# Fitting a nanobody to a helix and loop on a DUF5615 protein

This site asks a binder to cover a surface that is partly greasy and largely polar. A helix presents aliphatic and aromatic side chains beside an aspartate, and the neighbouring loops are rich in asparagine, serine and proline. Burying such a surface strips water from polar groups, which then need new partners.

The target is a DUF5615 domain-containing protein from an unclassified Cenarchaeum, possibly a single domain of it, and the binder is a nanobody. All structures and binding effects here are computed predictions, with no experimental measurement behind them.

Target sequence: MGTSVLVDAQTKGWGTDNEEQIRQAYTDVKYVGESPNLPSDSSDHVIASYCLDNDCDLLTQDKKAYTPWLDQGVDKVHISIFSRGKQTIYLVQKA

Starting nanobody: DVQLVESGGGLVQPGGSLRLSCAASESLSRVYTMAWYRQGPGEQRELVAVITNTGFTHYADSVKGRFTISRDNAKNMVYLLMSNLRPEDTAVYYCNRLDKSPWGQGTQVTVSS

Folding the sequences together gives this model.
């Protein structure tokens, strides 16, 4: 059960506008760039490593965002569509 | 019960170099992210550098090209090599597992100015 999700920097605007929808699936919603731990210019690999250390899923507009997770040695990564609209929002999860 | 012990700080002249060390009480082999932070006088703690378990790094703009983070998982060590030090690098430096309490006592770096 995923209780935490991280919204990447490029997706922050959508995330803040749609936080009610996100909270239907997640109790803890975090945003890249809103803490000293994950500056807005954090690399995809740093973001992936953060998510892996914290059992945290990722919301992103990048359909290839699973690649940095695999680069960190994870055996299997799921990517799915979280929301369709003017922008497609993908959800990345460890399998 | 995760303990991180920082060392290697000291007084250095501008333009000088220091290597900070971080010893972990537990294995780092399953820790994806390690980081260095610093806190200057009257300032909030800021992220300085990050390293992943496979060697990918991120640096604050203020230290890019001058600082190098590295890790040795076999020895449970994380390092920060600081070069071309400036007075504004004066701070207490902390090693951490990114957004994880508790914090160590840190190691003081003072660049004489």
């Amino acid at each position: 059960m995923g209780t935490s999700v991280l919204v990447d920097a490029q997706t922050k605007g959508w995330g803040t506008d749609n936080e009610e929808q996100i909270r239907q699936a997640y109790t803890d919603v975090k945003y890249v760039g809103e803490s000293p731990n994950l500056p807005s210019d954090s690399s995809d690999h740093v973001i992936a490593s953060y998510c892996l250390d914290n059992d945290c899923d990722l919301l992103t507009q990048d359909k290839k965002a699973y690649t940095p997770w695999l680069d960190q040695g994870v055996d299997k990564v799921h990517i799915s569509i979280f929301s369709r609209g003017k922008q497609t929002i993908y959800l990345v999860q460890k399998a | 019960d995760v303990q991180l012990v920082e060392s290697g700080g000291g007084l250095v002249q501008p333009g000088g170099s220091l290597r900070l060390s971080c010893a972990a009480s537990e294995s780092l082999s399953r820790v994806y992210t390690m980081a260095w932070y610093r806190q200057g006088p009257g300032e909030q703690r800021e992220l300085v550098a990050v390293i992943t378990n496979t060697g990918f790094t991120h640096y604050a703009d203020s230290v890019k090209g001058r600082f190098t983070i590295s890790r040795d998982n076999a020895k449970n060590m994380v390092y920060l090599l600081m070069s071309n030090l400036r007075p504004e690098d004066t701070a207490v430096y902390y090693c951490n597992r990114l957004d994880k309490s508790p914090w160590g006592q840190g190691t003081q770096v003072t660049v004489s100015s």

Numbering runs sequentially along each chain and follows no antibody scheme. Mutations are always in the nanobody, and each trial is compared with the working design, the best one so far.

At the outset, CDR1 lies against the target helix around S49 and D53, CDR2 meets target H45, V46 and Q72, and CDR3 and the framework converge on target N37.

## Trial 1: L98N

L98N, in CDR3, is predicted to diminish binding. The leucine packs against target N37 and Y50, whereas the asparagine variant cannot be docked with confidence. An amide of similar size is probably a poor substitute for hydrocarbon beside a tyrosine ring.

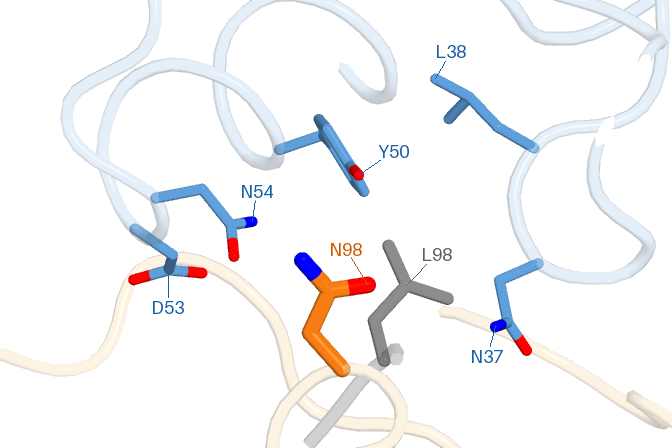
L98N near target N37, Y50 and D53, with the old side chain gray, the new one orange and target residues blue. These views use one predicted model apiece and draw its polar contacts as dashes; the text follows the consensus of the predictions, so the two can differ.

## Trial 2: Y32N/T33S

With Y32N/T33S in CDR1, the nanobody is predicted to bind far worse. Its Y32 normally spreads over target S49, L52, D53 and Q72, while its T33 hydrogen-bonds to target D53 and the S49 backbone. The variant has no reliable pose, and either truncation could be responsible.

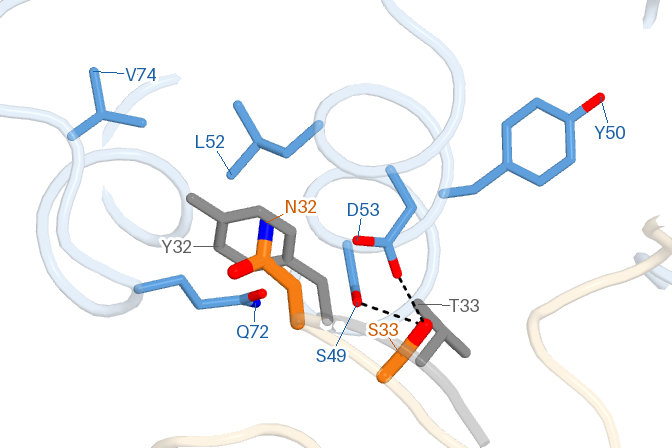
Y32N/T33S with target S49, L52, D53 and Q72.

## Trial 3: Y32N/N53H

Y32N/N53H is also predicted to diminish binding sharply. The nanobody's N53, in CDR2, only grazes target Q72, so losing the broad tyrosine contact is the likelier cause. Without a trustworthy pose, though, the histidine cannot be cleared.

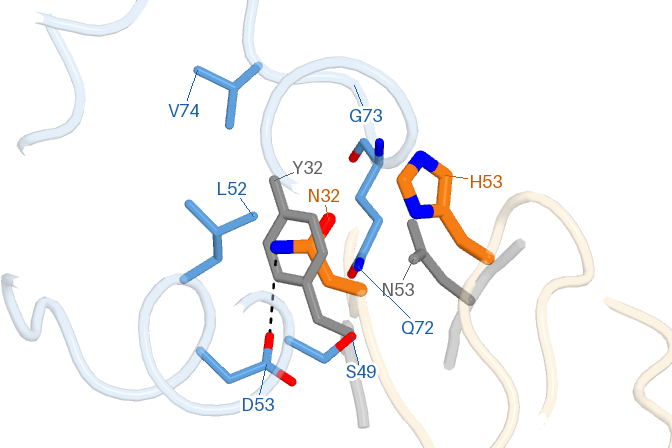
Y32N/N53H with target L52, D53 and Q72.

## Trial 4: T33S

T33S alone leaves predicted binding about the same, and it is not kept. Serine retains the main-chain hydrogen bond to target D53 but drops the threonine's other bonds, and nanobody T52 and L98 lose some packing. The threonine side chain thus seems dispensable, which points to Y32N as the problem in trial 2.

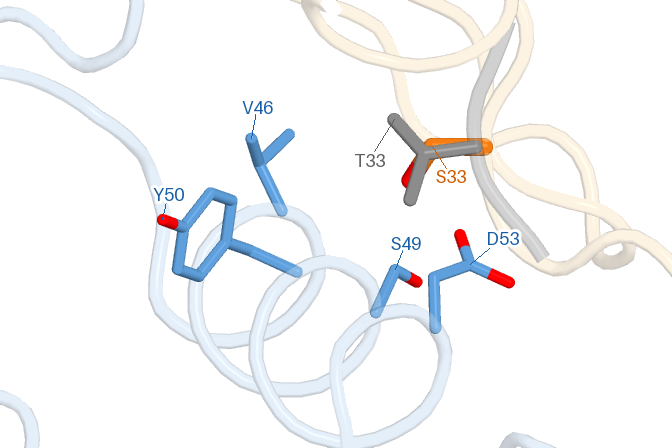
T33S beside target S49, Y50 and D53.

## Trial 5: V31K/V50M

A steep fall in binding is predicted for V31K/V50M. In the working design, CDR1's V31 hardly reaches target D53, and CDR2's V50 rests on target V46. Methionine may be too long for that valine-to-valine contact, but no convincing complex emerges and the lysine may share the blame.

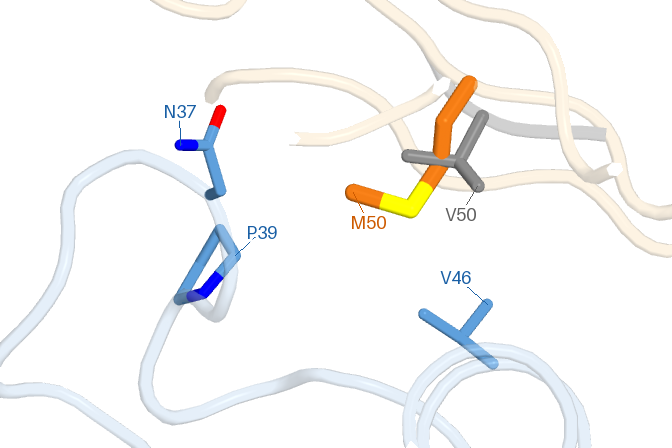
V50M with target N37, P39 and V46.

## Trial 6: T52S/F56K

The CDR2 pair T52S/F56K is predicted to bind much worse. Nanobody T52 packs against target V46, S49 and Q72, and F56 against target H45. The variant's placement is uncertain. Removing a methyl and trading a ring for a flexible cation plausibly strips this patch of its nonpolar cover.

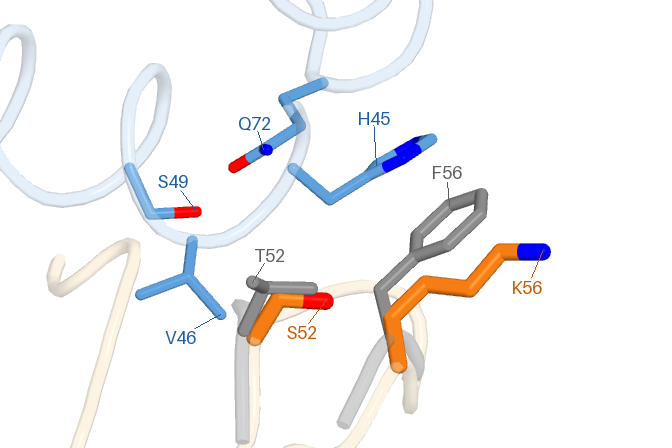
T52S/F56K with target H45, V46, S49 and Q72.

## Trial 7: N53R/L98W

N53R/L98W is predicted to boost binding and becomes the working design. Arginine reaches a hydrogen bond with the backbone of target Q72, a residue the asparagine only brushed. Tryptophan keeps the leucine's packing on target N37 and Y50, extends it to L38 and D53, and hydrogen-bonds to D53.

An indole suits this mixed surface because it offers both a broad face and an NH donor, although the credit cannot be divided between the mutations. The gain comes despite small losses at nanobody T33, L47 and T52.

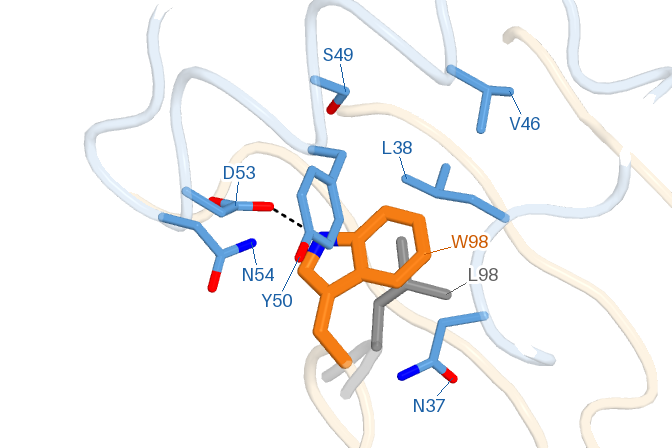
L98W among target N37, L38, Y50 and D53.

## Trial 8: T33H

Placing T33H in the new working design is predicted to diminish binding greatly. The threonine here hydrogen-bonds to target S49 and D53, and histidine yields no dependable pose. Since serine was tolerated earlier, crowding against the helix is a better guess than lost hydrogen bonds.

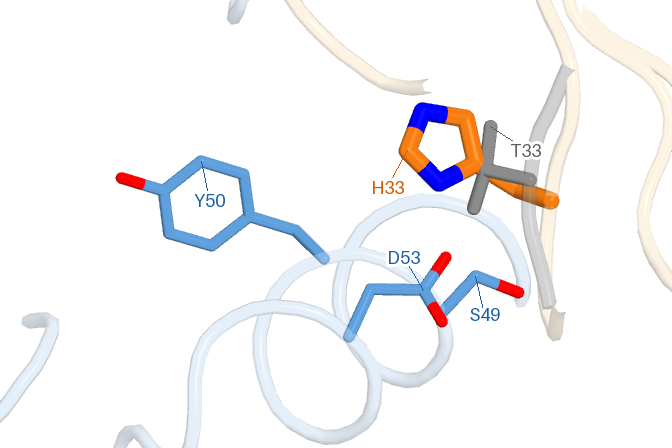
T33H facing target S49, Y50 and D53.

## Trial 9: T33G/H58D

The nanobody is predicted to bind better with T33G/H58D, and both mutations are carried forward. Glycine gives up the side-chain bonds but holds the main-chain bond to target D53. In CDR2, H58 had packed against and hydrogen-bonded to target D41. The aspartate instead lies against target S42, S43 and V46, and hydrogen-bonds to both the side chain and backbone of S43.

A carboxylate is a natural acceptor for these donors just ahead of the helix. Nanobody L47, T52 and W98 also adjust their contacts, and neither mutation is tested alone.

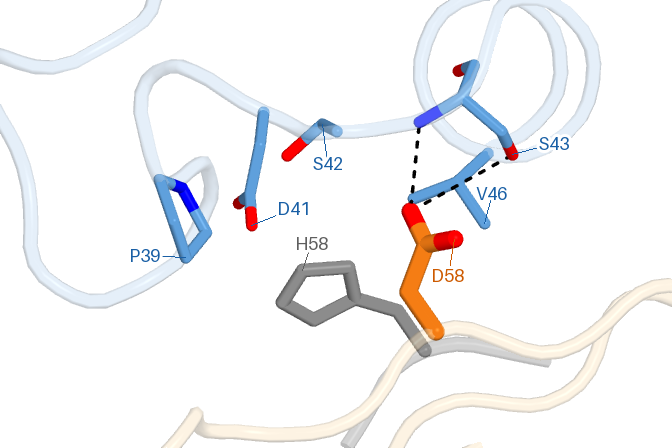
H58D beside target D41, S42, S43 and V46.

## Trial 10: R30K/Y32K

R30K/Y32K, in CDR1, is predicted to bind far worse. Position 30 goes from a glancing contact with target D53 to nothing persistent. Nanobody Y32 by now covers target S49, L52, D53, Q72 and V74, with main-chain bonds to S49 and D53, whereas lysine merely packs on D53. A positive charge near that aspartate apparently cannot replace the ring.

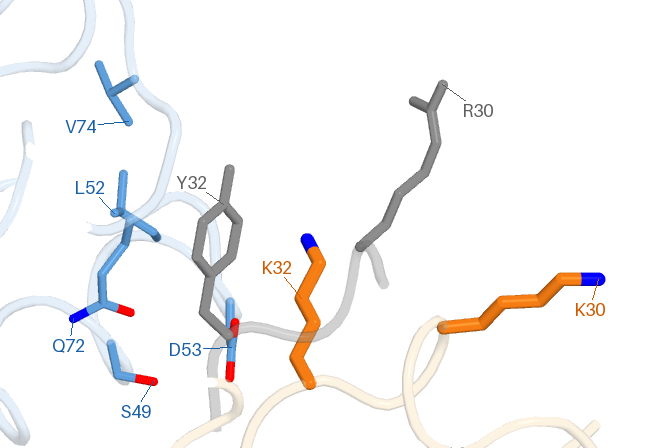
R30K/Y32K with target S49, L52, D53, Q72 and V74.

## Trial 11: F56L/W98A

F56L/W98A is predicted to diminish binding heavily. It removes the ring lying on target H45 and the indole spanning target V46, S49, Y50 and D53, and no credible pose remains. The tryptophan is the larger loss of surface, though its effect is not isolated.

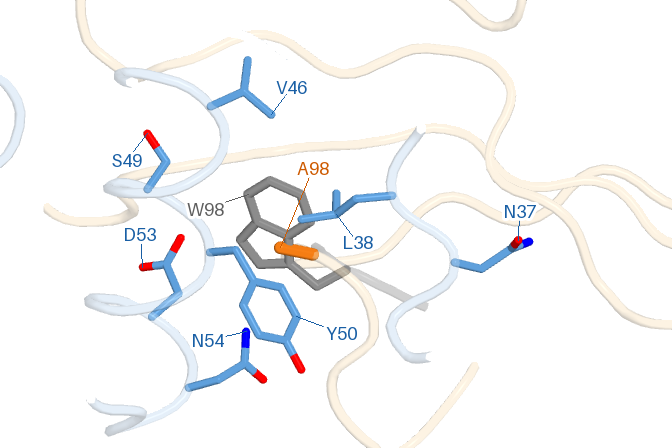
W98A with target N37, V46, S49, Y50 and D53.

## Trial 12: D99E

The CDR3 mutation D99E is predicted to boost binding, so it joins the working design. Aspartate at this stage scarcely meets target N37, while glutamate packs against both P36 and N37. The charge is unchanged, suggesting that the extra methylene supplies useful reach. Nanobody W98 regains packing on target N37, although K100 loses a hydrogen bond to target N54.

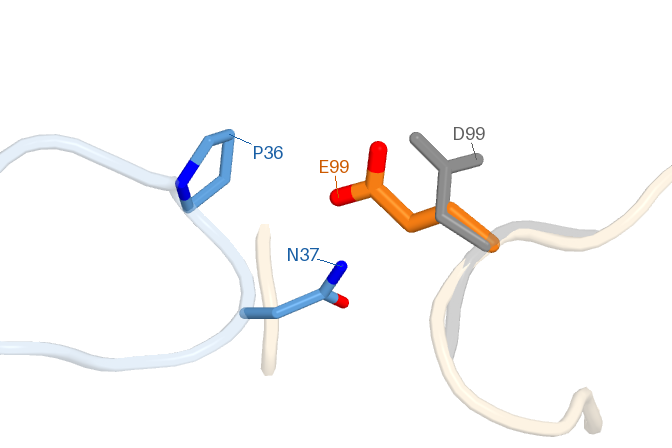
D99E next to target P36 and N37.

## Trial 13: K100Y

With K100Y, also in CDR3, the design is predicted to bind worse. Tyrosine preserves the lysine's hydrogen bond to the target D53 backbone and adds packing and a bond to target N54. Elsewhere, however, nanobody Y32 loses its main-chain bond to target S49 and its contact with V74, and framework Y37 loses its bond to target N37. The local gain seems to come at the expense of the wider fit.

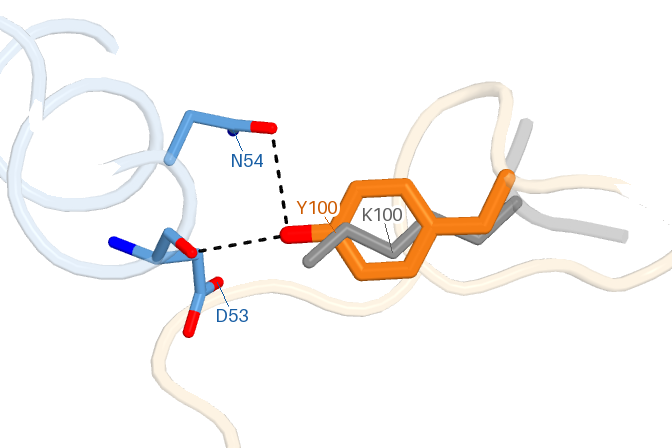
K100Y beside target D53 and N54.

## Trial 14: L28I/K100Y

L28I/K100Y is predicted to bind much worse. Neither leucine nor isoleucine at CDR1 position 28 holds a target contact, and Y100 now lacks one too, forfeiting the lysine's bond. Nanobody Y32 slips from target S49 and L52. Isoleucine might reshape CDR1, but the contacts do not show how.

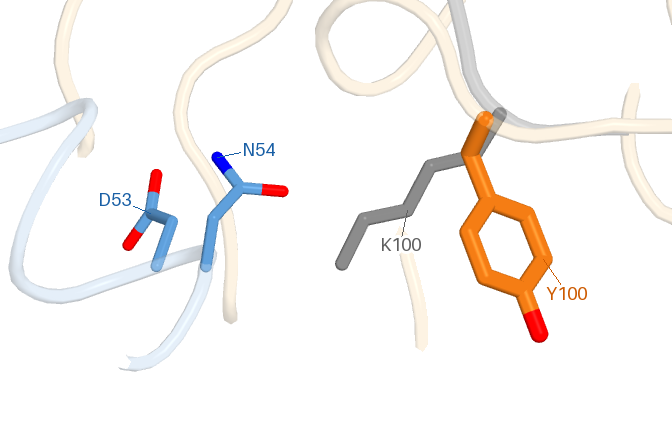
K100Y, from the L28I/K100Y variant, with target D53 and N54.

## Trial 15: K100Y/S101T

For K100Y/S101T, the prediction is again greatly diminished binding. The tyrosine only skims target D53 and N54, and position 101 makes no lasting contact as either residue. Nanobody Y37 and W98 lose interactions with target N37, and D58 loses packing on target S43. Any contribution from the threonine is presumably indirect.

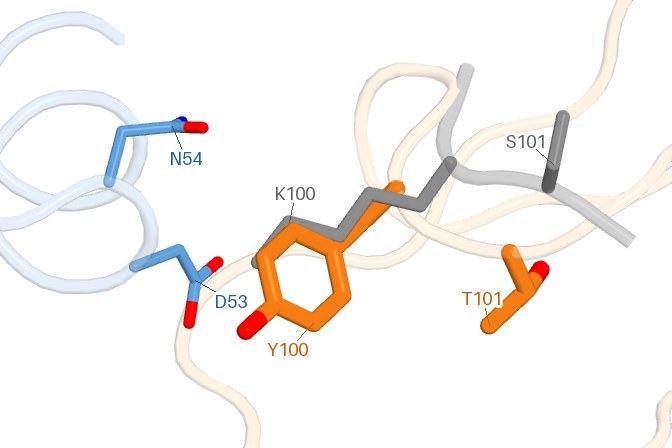
K100Y/S101T near target D53 and N54.

## Trial 16: T52Y/D58Y

The CDR2 variant T52Y/D58Y is predicted to bind far worse. Nanobody T52 had fitted against target H45 and V46, and D58 had hydrogen-bonded to target S43. No pose can be trusted afterwards. The rings probably overfill this region, and the carboxylate is lost as well.

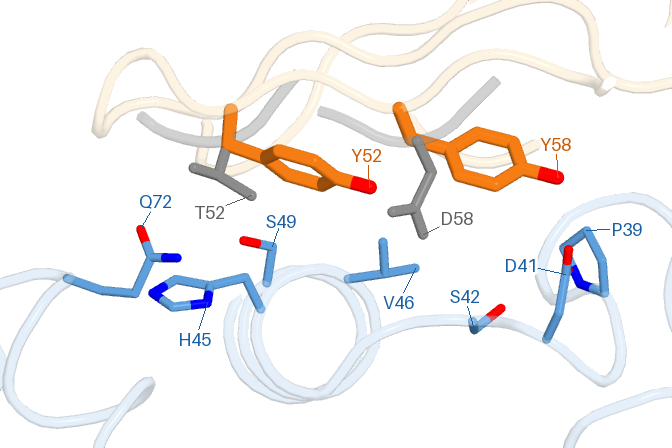
T52Y/D58Y with target S42, H45, V46 and S49.

## Trial 17: Y32N

On its own, Y32N is predicted to diminish binding severely. Asparagine still packs on target S49 and D53 and even adds a side-chain bond to D53. It loses the tyrosine's contacts with target L52, Q72 and V74 and its main-chain bond to S49, while nanobody T54 loses its bond to target Q72. The ring's coverage appears to matter more than an added polar bond, which could also account for trials 2 and 3.

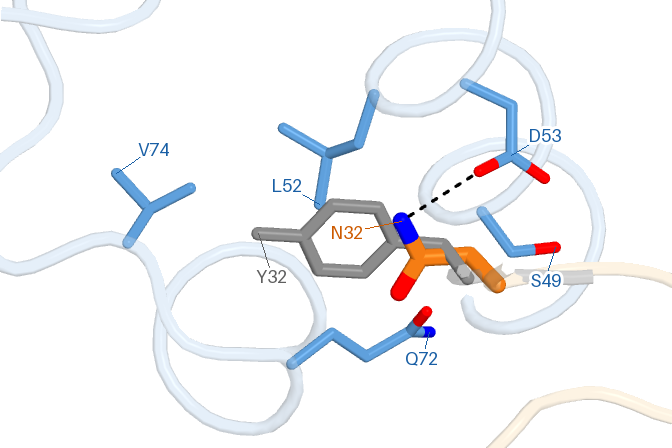
Y32N with target S49, L52, D53, Q72 and V74.

## The resulting design

The best design is the one from trial 12, carrying T33G/N53R/H58D/L98W/D99E. It is predicted to bind far better than the starting nanobody, with a confidently modelled interface.

Final nanobody: DVQLVESGGGLVQPGGSLRLSCAASESLSRVYGMAWYRQGPGEQRELVAVITRTGFTDYADSVKGRFTISRDNAKNMVYLLMSNLRPEDTAVYYCNRWEKSPWGQGTQVTVSS

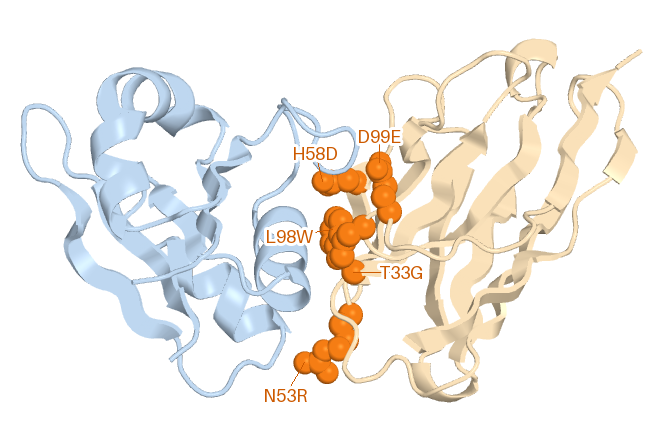
The final complex, with the target pale blue, the nanobody pale orange and the side chains that differ from the start as orange spheres.

## What this target wants

The predictions favor large aromatics on either side of target D53: nanobody Y32 reaching target L52, Q72 and V74, and W98 covering target N37 and Y50. Between them, nanobody position 33 should stay small, leaving its backbone to bond with target D53.

In CDR2, the favored design keeps compact V50 and T52 against target V46 and F56 on target H45, though these are only ever changed in pairs. Polar residues secure the edges: nanobody R53 and T54 bond to target Q72, and D58 to target S43. In CDR3, E99 reaches target P36 and N37, and K100 bonds to the target D53 backbone. The unchanged framework contributes Y37 and L47 at target N37, and a salt bridge from K64 to target D41.

The models argue against replacing the ring at nanobody position 32, putting a small or amide side chain at 98, adding bulk at 33 or at 52 and 58 together, and using tyrosine at 100. A new hydrogen bond is no guarantee of better predicted binding when the surrounding fit suffers.